Side-chain changes in an antibody Fv designed against a DUF2945 domain-containing protein

The target was a DUF2945 domain-containing protein from Alphaproteobacteria, or possibly one domain of it. The site comprised parts of its strands and loops.

Target sequence: MAGHKYTVGETVQYTAGAYSRTRTSGSFQVVKLLPSEGDENLYRIKSEGEPYERVAKESQLDRPQ

Starting Fv sequences: VH: QVQLQQSGAELSKPGASVKMSCKASGYSFTFYYIHWIKQRPGQGLEWIGYIKPSNGNAEYNQNFKDKATLTADKSSSTAYMELSSLTSEDSAVYYCARQRPGFDYWGQGTTLTVSS VL: DIQLTQSPSSLAVSAGDNVTMSCKSSQSVYLEDIEQNMLAWYQQKPGQSPKLLIYWASDRDSGVPDRFTGSGSGTDFTLTISRVQVEDLAIYYCHQGLNPLTFGGGTKLEIK

Predicted structure:
């Protein structure tokens, strides 16, 4: 498994999975690198607009334009 | 390191108001909600509400909507709680806490004593 | 509102014992948007602020010893402390993170 593509403190663009009711997408900050699960690196991410953190797969993240 | 430093102990009379503070350091203040929690002596924990420092919006436990007013000052990274119309039932320790998954950092508490 | 009922209200054990305490919610604390049970456990030692132990029902906060284990789902949650130590003397609170947020009444742990 390759190392994590993004680092703590980095701003990323997040897109929720197809089954998310909220269809949350937008600019988030990486707050923690999580152990990989299968072939996917995982992250805890947060935005100012939410009271909680989310778990995101690396495939859900892009660098901002 | 992340720290929430609360203002000192308060001694008040019934019917007065008191404003206490919670100064945040070690992280981006506007990025996390600040919650306030009440604990009367020998009692459990009671959620008062939260302030969203990025825009100043607050949410309240119904039991506190006419008791507490939550505000935040971005320039000083400080959250405030004002308690009005004090009674002896307001005598308690009041905590502020940062929300992440769970409340990962808590202030040391501000003790309020309302003398009858 | 979601009520949390903790049991027992208190217990006393010997150092080295294993301890289990319960938190039951009046309705599910599962938040579908982030696919997590919004249940946390806090330890409050005498004269101190509460300290986060467990979030999302079973995830330990940084620095929390692995003898603290959170488990459960739906409405039934458990905190287990294996090989209890003298410094584990505290009141343990569960907490649910759905609005309006609520705490359980606490379980007081004493060491004989």

The strands supplied Gln29, Val31, Lys32, Arg44, Lys46, Arg54 and Val55, and the loops supplied Ser20 to Thr22 and Ser47 to Glu53. All structures, and all judgments of whether a change helped, harmed or spared binding, came from computation, not measurement. Numbering is sequential along each chain. Antibody residues are labelled heavy-chain or light-chain, and all others are the target's. Each variant was made from, and compared with, the running best, initially the starting Fv, which had no reliable predicted binding mode.

Heavy-chain p.Lys52Glu, in CDR-H2, gave a poorer predicted binder than the starting Fv. It replaced a positive side chain with a negative one, but neither design could be placed on the target with confidence, so contacts offered no explanation. The starting Fv remained the running best.

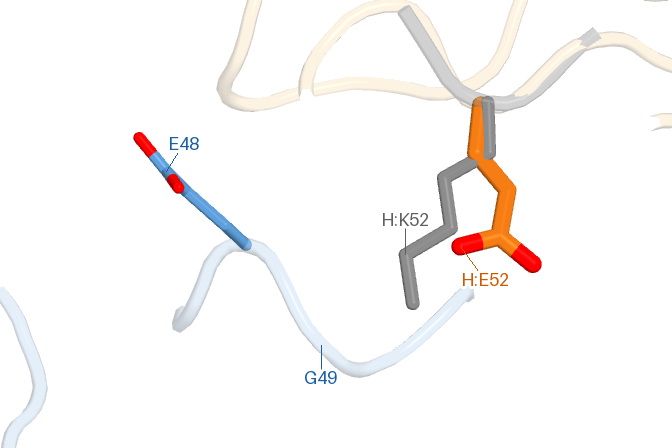
Heavy-chain p.Lys52Glu with target Glu48 and Gly49, showing the old side chain in gray, the new in orange and the target's residues in blue. Dashes in these pictures mark polar contacts in a single prediction; the text follows the consensus of the predictions, so the two can differ.

Heavy-chain p.Lys52Arg with light-chain p.Leu31Asn + p.Leu101Tyr was a better predicted binder and became the running best. A defined complex now emerged, in which heavy-chain Arg52 lay against Gly49, while light-chain Asn31 (CDR-L1) and Tyr101 (CDR-L3) only grazed Tyr52 and Pro51, respectively. Gly49 sits between Glu48 and Glu50, so arginine's broad, positive guanidinium group plausibly suited this acidic loop, where glutamate would be repelled. The gain could not, however, be assigned to any one change.

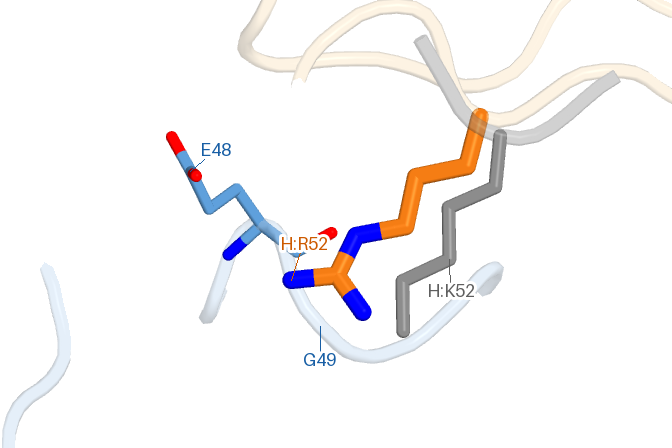
Heavy-chain p.Lys52Arg with target Glu48 and Gly49.

A far poorer predicted binder resulted from heavy-chain p.Arg100Phe + p.Pro101Leu with light-chain p.Ile34Ala. In the running best, heavy-chain Arg100 of CDR-H3 formed a salt bridge with Glu53, though close to the like-charged Arg44, and heavy-chain Pro101 rested on both. Light-chain Ile34 lay against Tyr52 and Arg54. The variant had no dependable binding mode and was discarded. Bulky hydrophobic groups may have crowded the charged patch, while alanine would offer less surface than isoleucine.

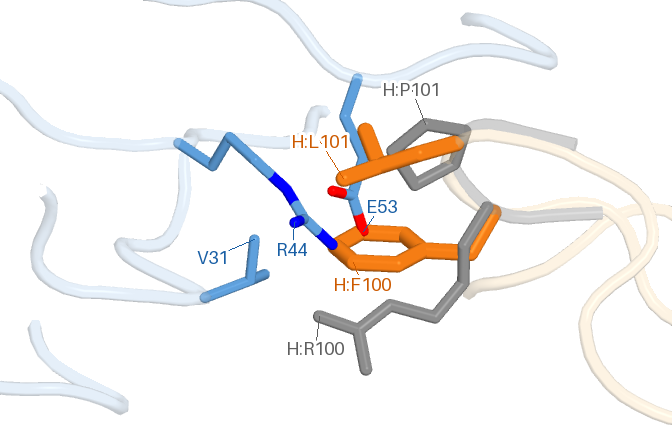
Heavy-chain p.Arg100Phe + p.Pro101Leu, laid onto the earlier design's pose, with target Val31, Arg44 and Glu53.

Heavy-chain p.Thr30Glu + p.Tyr33Asn + p.Pro101Val made a much poorer predicted binder and was not kept. In CDR-H1, heavy-chain Thr30 had brushed Glu48, and heavy-chain Tyr33 had covered Glu50 and Pro51 while hydrogen bonding to the Gly49 backbone. No convincing complex remained. Possible causes were a new negative charge beside Glu48, loss of the aromatic ring over Pro51, and a branched valine where proline had met Arg44 and Glu53.

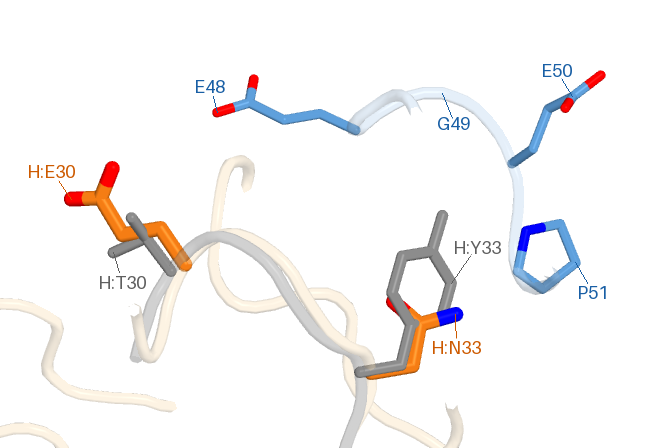
Heavy-chain p.Thr30Glu + p.Tyr33Asn with target Glu48, Gly49, Glu50 and Pro51.

With heavy-chain p.Tyr32Asp + p.Arg52Tyr and light-chain p.Glu35Tyr, the Fv was a far poorer predicted binder, and the running best stood. Heavy-chain Tyr32 had lain along Lys46 and heavy-chain Arg52 against Gly49, whereas light-chain Glu35 had only skimmed Tyr19 and Ser20. The variant could not be positioned reliably. Aspartate might attract a lysine but could not reproduce a ring's packing, and tyrosine at heavy-chain position 52 removed a positive charge facing the acidic loop.

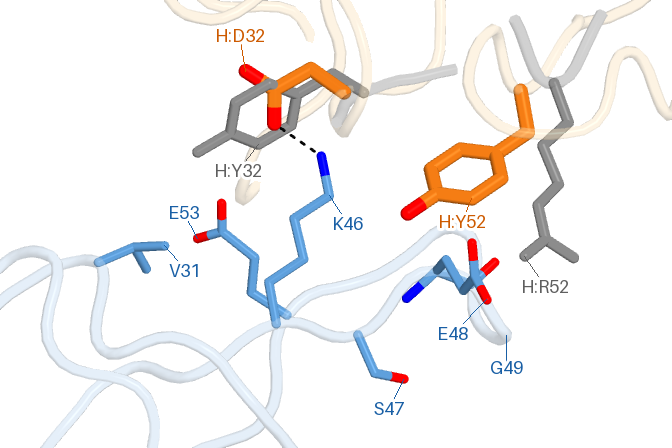
Heavy-chain p.Tyr32Asp + p.Arg52Tyr with target Lys46, Glu48, Gly49 and Glu53.

Heavy-chain p.Phe31Tyr with light-chain p.Asp33Glu + p.Ile34Gln was a markedly poorer predicted binder and was set aside. Heavy-chain Phe31 had contacted Gln29, Lys46 and Glu48. Light-chain Asp33 had hydrogen bonded to Thr22 and Thr24 and formed a salt bridge with Arg54, despite lying near Glu50. The changes looked modest, yet the binding mode became uncertain. A longer acid may have overshot its partners, and the added hydroxyl or the glutamine may have been too polar for surfaces previously covered by hydrophobic groups.

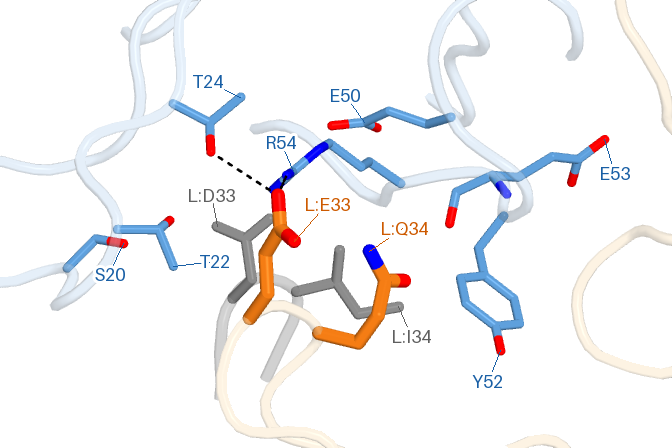
Light-chain p.Asp33Glu + p.Ile34Gln with target Thr22, Thr24, Glu50, Tyr52 and Arg54.

Heavy-chain p.Tyr32Trp + p.Pro101Phe with light-chain p.Asn31Asp yielded a far poorer predicted binder, which was dropped. Larger rings replaced the side chains touching Lys46, Arg44 and Glu53, and a charge appeared at the fringe of Tyr52. Crowding was a reasonable inference, but without a trustworthy complex the cause stayed unresolved.

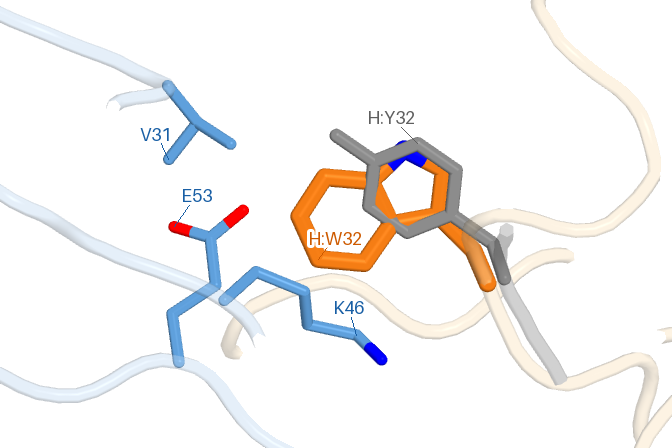
Heavy-chain p.Tyr32Trp, laid onto the earlier design's pose, with target Val31, Lys46 and Glu53.

Heavy-chain p.Phe31Leu + p.Pro53Thr + p.Arg100Met was a better predicted binder, and all three changes were carried forward. Heavy-chain Leu31 kept phenylalanine's contacts, including a hydrogen bond from its backbone to Lys46, and heavy-chain position 53 made no persistent contact before or after. Heavy-chain Met100 gave up the salt bridge but packed against Arg44 and Glu53 and formed a backbone-to-backbone hydrogen bond with Glu53. A neutral, flexible side chain may have helped by removing repulsion from Arg44, although this variant did not isolate it. Elsewhere, heavy-chain Thr30 gained a hydrogen bond to Glu48 and heavy-chain Tyr32 one to Glu53. Heavy-chain Pro101 lost its close packing, and light-chain Asp33 its backbone hydrogen bond to Arg54.

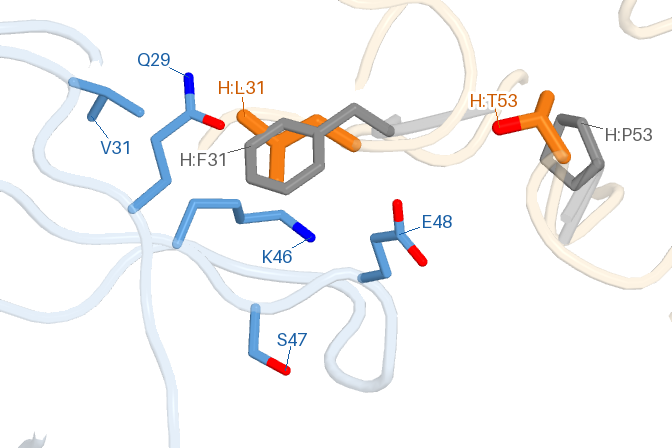
Heavy-chain p.Phe31Leu + p.Pro53Thr with target Gln29, Lys46 and Glu48.

Heavy-chain p.Leu31Asp with light-chain p.Tyr55Glu + p.Tyr101Asn produced a much poorer predicted binder and was not retained. Heavy-chain Leu31 had lain against Gln29, Lys46 and Glu48, while light-chain Tyr55, in the framework, and Tyr101 had only marginal contact with Arg44 and Pro51, respectively. No well-defined complex was obtained. Aspartate probably sacrificed nonpolar packing while bringing a like charge near Glu48, but the lost tyrosines could also have mattered.

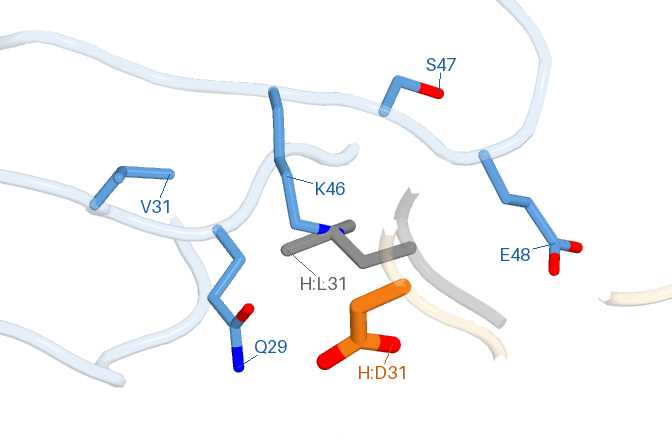
Heavy-chain p.Leu31Asp with target Gln29, Lys46 and Glu48.

Combining heavy-chain p.Tyr33Phe with light-chain p.Asp33Leu + p.Ser62Asp gave a poorer predicted binder, leaving the running best unchanged. Heavy-chain Phe33 still covered Gly49 to Pro51 but lacked the hydroxyl for bonding to the Gly49 backbone. Light-chain Leu33 merely packed against Arg54, without the salt bridge or the bonds to Thr22 and Thr24, and heavy-chain Met100 lost its backbone bond to Glu53. Light-chain Asp62, in CDR-L2, turned a faint contact with Lys32 into a salt bridge, and heavy-chain Gln99 gained a hydrogen bond to the Pro51 backbone. These additions apparently did not repay the polar contacts lost.

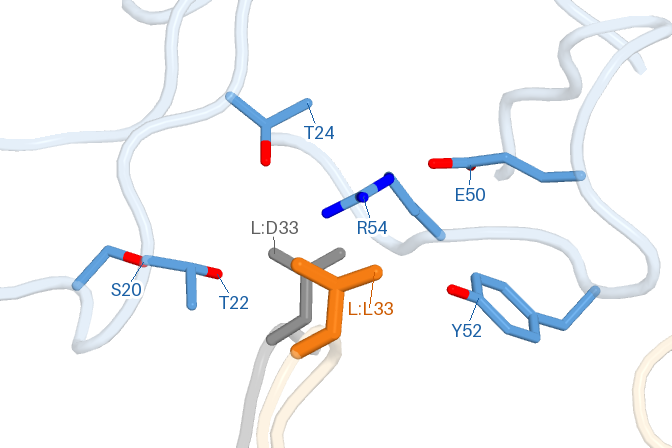
Light-chain p.Asp33Leu with target Thr22, Thr24, Glu50 and Arg54.

A far poorer predicted binder came from heavy-chain p.Tyr33Lys with light-chain p.Asp33Glu + p.Glu35Tyr, and it was abandoned. The binding mode was no longer reliable. Lysine complemented the acidic loop in charge but lacked a flat face for Pro51, and glutamate may have been too long for the polar contacts of light-chain Asp33. Light-chain Glu35 had made no lasting contact, so contacts said nothing about its replacement.

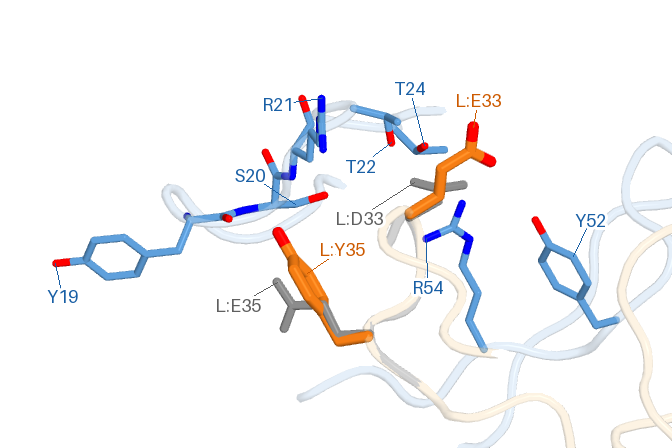
Light-chain p.Asp33Glu + p.Glu35Tyr, laid onto the earlier design's pose, with target Tyr19, Ser20, Thr22, Thr24 and Arg54.

Heavy-chain p.Tyr32His + p.Arg52Ser with light-chain p.Met38Ala was a far poorer predicted binder and went no further. Heavy-chain Tyr32 had spanned Lys46 and Glu53, heavy-chain Arg52 had by now reached the Glu48 backbone with a hydrogen bond, and light-chain Met38 had rested on Tyr52. Each replacement was smaller and may have fallen short of its partners, and no credible complex was found.

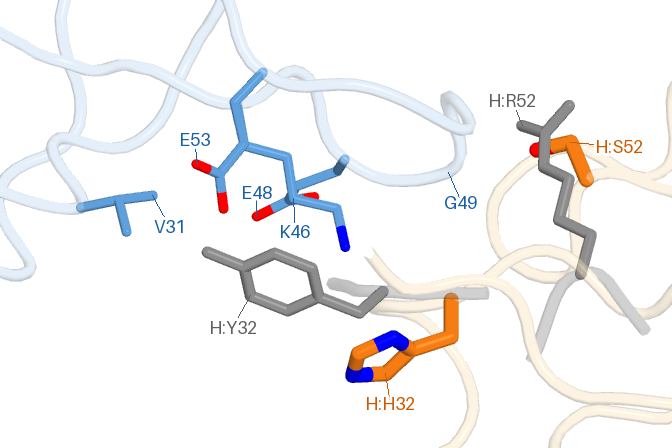
Heavy-chain p.Tyr32His + p.Arg52Ser with target Lys46, Glu48, Gly49 and Glu53.

Heavy-chain p.Pro101Ala gave a far better predicted binder and became the running best. Proline had only grazed Tyr52 and Glu53, and alanine only grazed Tyr52, so direct contacts did not account for the gain. Light-chain Trp56, however, now packed against Glu53 and Arg54. Removing the proline ring may have freed space or relaxed CDR-H3, letting the tryptophan settle onto the target. A need for a small residue would also fit the losses with leucine, valine and phenylalanine here, although those had come with other changes.

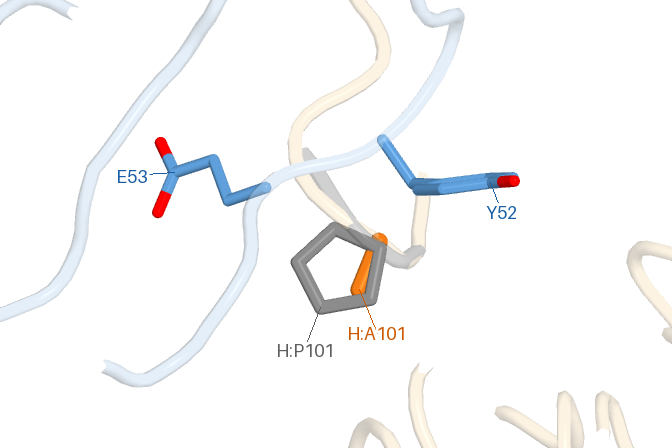
Heavy-chain p.Pro101Ala with target Tyr52 and Glu53.

Heavy-chain p.Ser54Arg, in CDR-H2, was a poorer predicted binder and was not adopted. Serine had packed against Glu48, and arginine did so while adding a salt bridge. Heavy-chain Arg52, however, lost both its bond to the Glu48 backbone and its contact with Gly49. The new arginine appeared to displace its neighbour, trading a close backbone fit for a less useful ion pair.

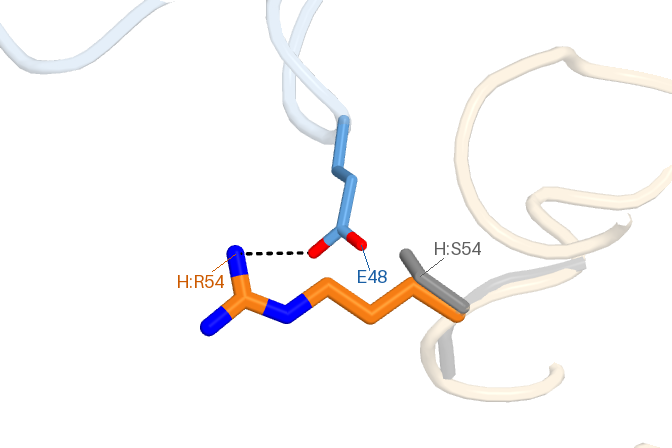
Heavy-chain p.Ser54Arg with target Glu48.

Heavy-chain p.Thr30Tyr made a comparable predicted binder, so threonine stayed. The hydrogen bond to Glu48 gave way to packing by the ring, and heavy-chain Leu31 also gained contact with Glu48. The two ways of engaging this glutamate seemed roughly equivalent.

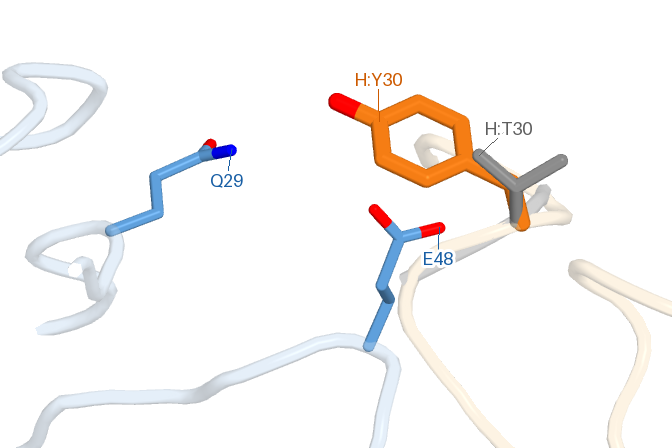
Heavy-chain p.Thr30Tyr with target Gln29 and Glu48.

Heavy-chain p.Met100Arg, a reversion, produced a far poorer predicted binder and was rejected. Arginine kept the backbone bond and packing with Glu53 and restored the salt bridge, but again placed a positive charge beside Arg44. Heavy-chain Tyr32 no longer packed against Glu53, nor light-chain Trp56 against Arg54. This single change showed that methionine was favored over arginine in this background, probably because repulsion and disturbed packing outweighed the ion pair.

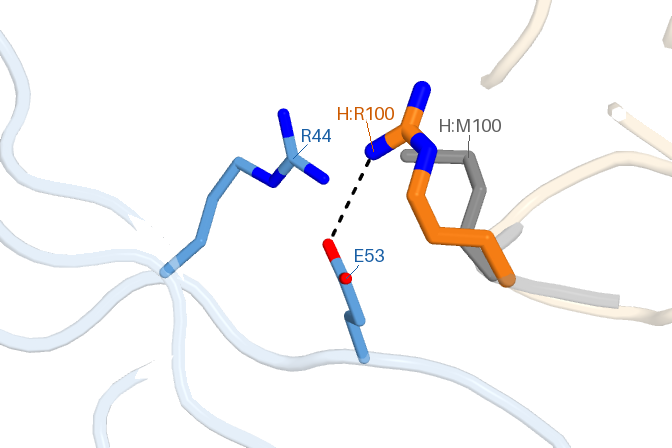
Heavy-chain p.Met100Arg with target Arg44 and Glu53.

The best design overall carried heavy-chain p.Phe31Leu + p.Lys52Arg + p.Pro53Thr + p.Arg100Met + p.Pro101Ala and light-chain p.Leu31Asn + p.Leu101Tyr. It was a far better predicted binder than the starting Fv, with a confidently modelled interface.

Final Fv sequences: VH: QVQLQQSGAELSKPGASVKMSCKASGYSFTLYYIHWIKQRPGQGLEWIGYIRTSNGNAEYNQNFKDKATLTADKSSSTAYMELSSLTSEDSAVYYCARQMAGFDYWGQGTTLTVSS VL: DIQLTQSPSSLAVSAGDNVTMSCKSSQSVYNEDIEQNMLAWYQQKPGQSPKLLIYWASDRDSGVPDRFTGSGSGTDFTLTISRVQVEDLAIYYCHQGLNPYTFGGGTKLEIK

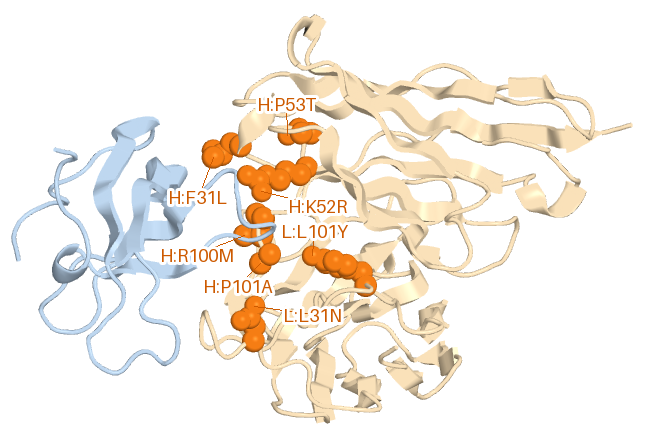
The whole final complex, with the target in pale blue, the Fv in pale orange and side chains that differ from the start as orange spheres.

The predictions favored a close fit to the target's stretch from Lys46 to Val55. Its acidic loop suited heavy-chain Arg52 and Tyr33, which bonded to the Glu48 and Gly49 backbones, with the tyrosine ring covering Pro51. Heavy-chain Leu31 and Tyr32 supplied packing against Lys46, and Tyr32 a hydrogen bond to Glu53. Serine was preferred to arginine at heavy-chain position 54, while position 30 accepted threonine or tyrosine. The clearest preferences lay in CDR-H3: neutral methionine at heavy-chain position 100 and small alanine at 101. On the light chain, hydrophobic Ile34, Met38 and Trp56 covered Tyr52 to Val55, Glu32 paired with Arg21, and the short, acidic Asp33 sat against Thr22 and Arg54, though none of these was tested alone. The predictions disfavored a positive charge beside Arg44 and salt bridges gained at the cost of existing packing or backbone bonds. Less certainly, they also disfavored bulk at heavy-chain position 101, acidic residues facing Glu48, and replacement of heavy-chain Tyr32 or Tyr33.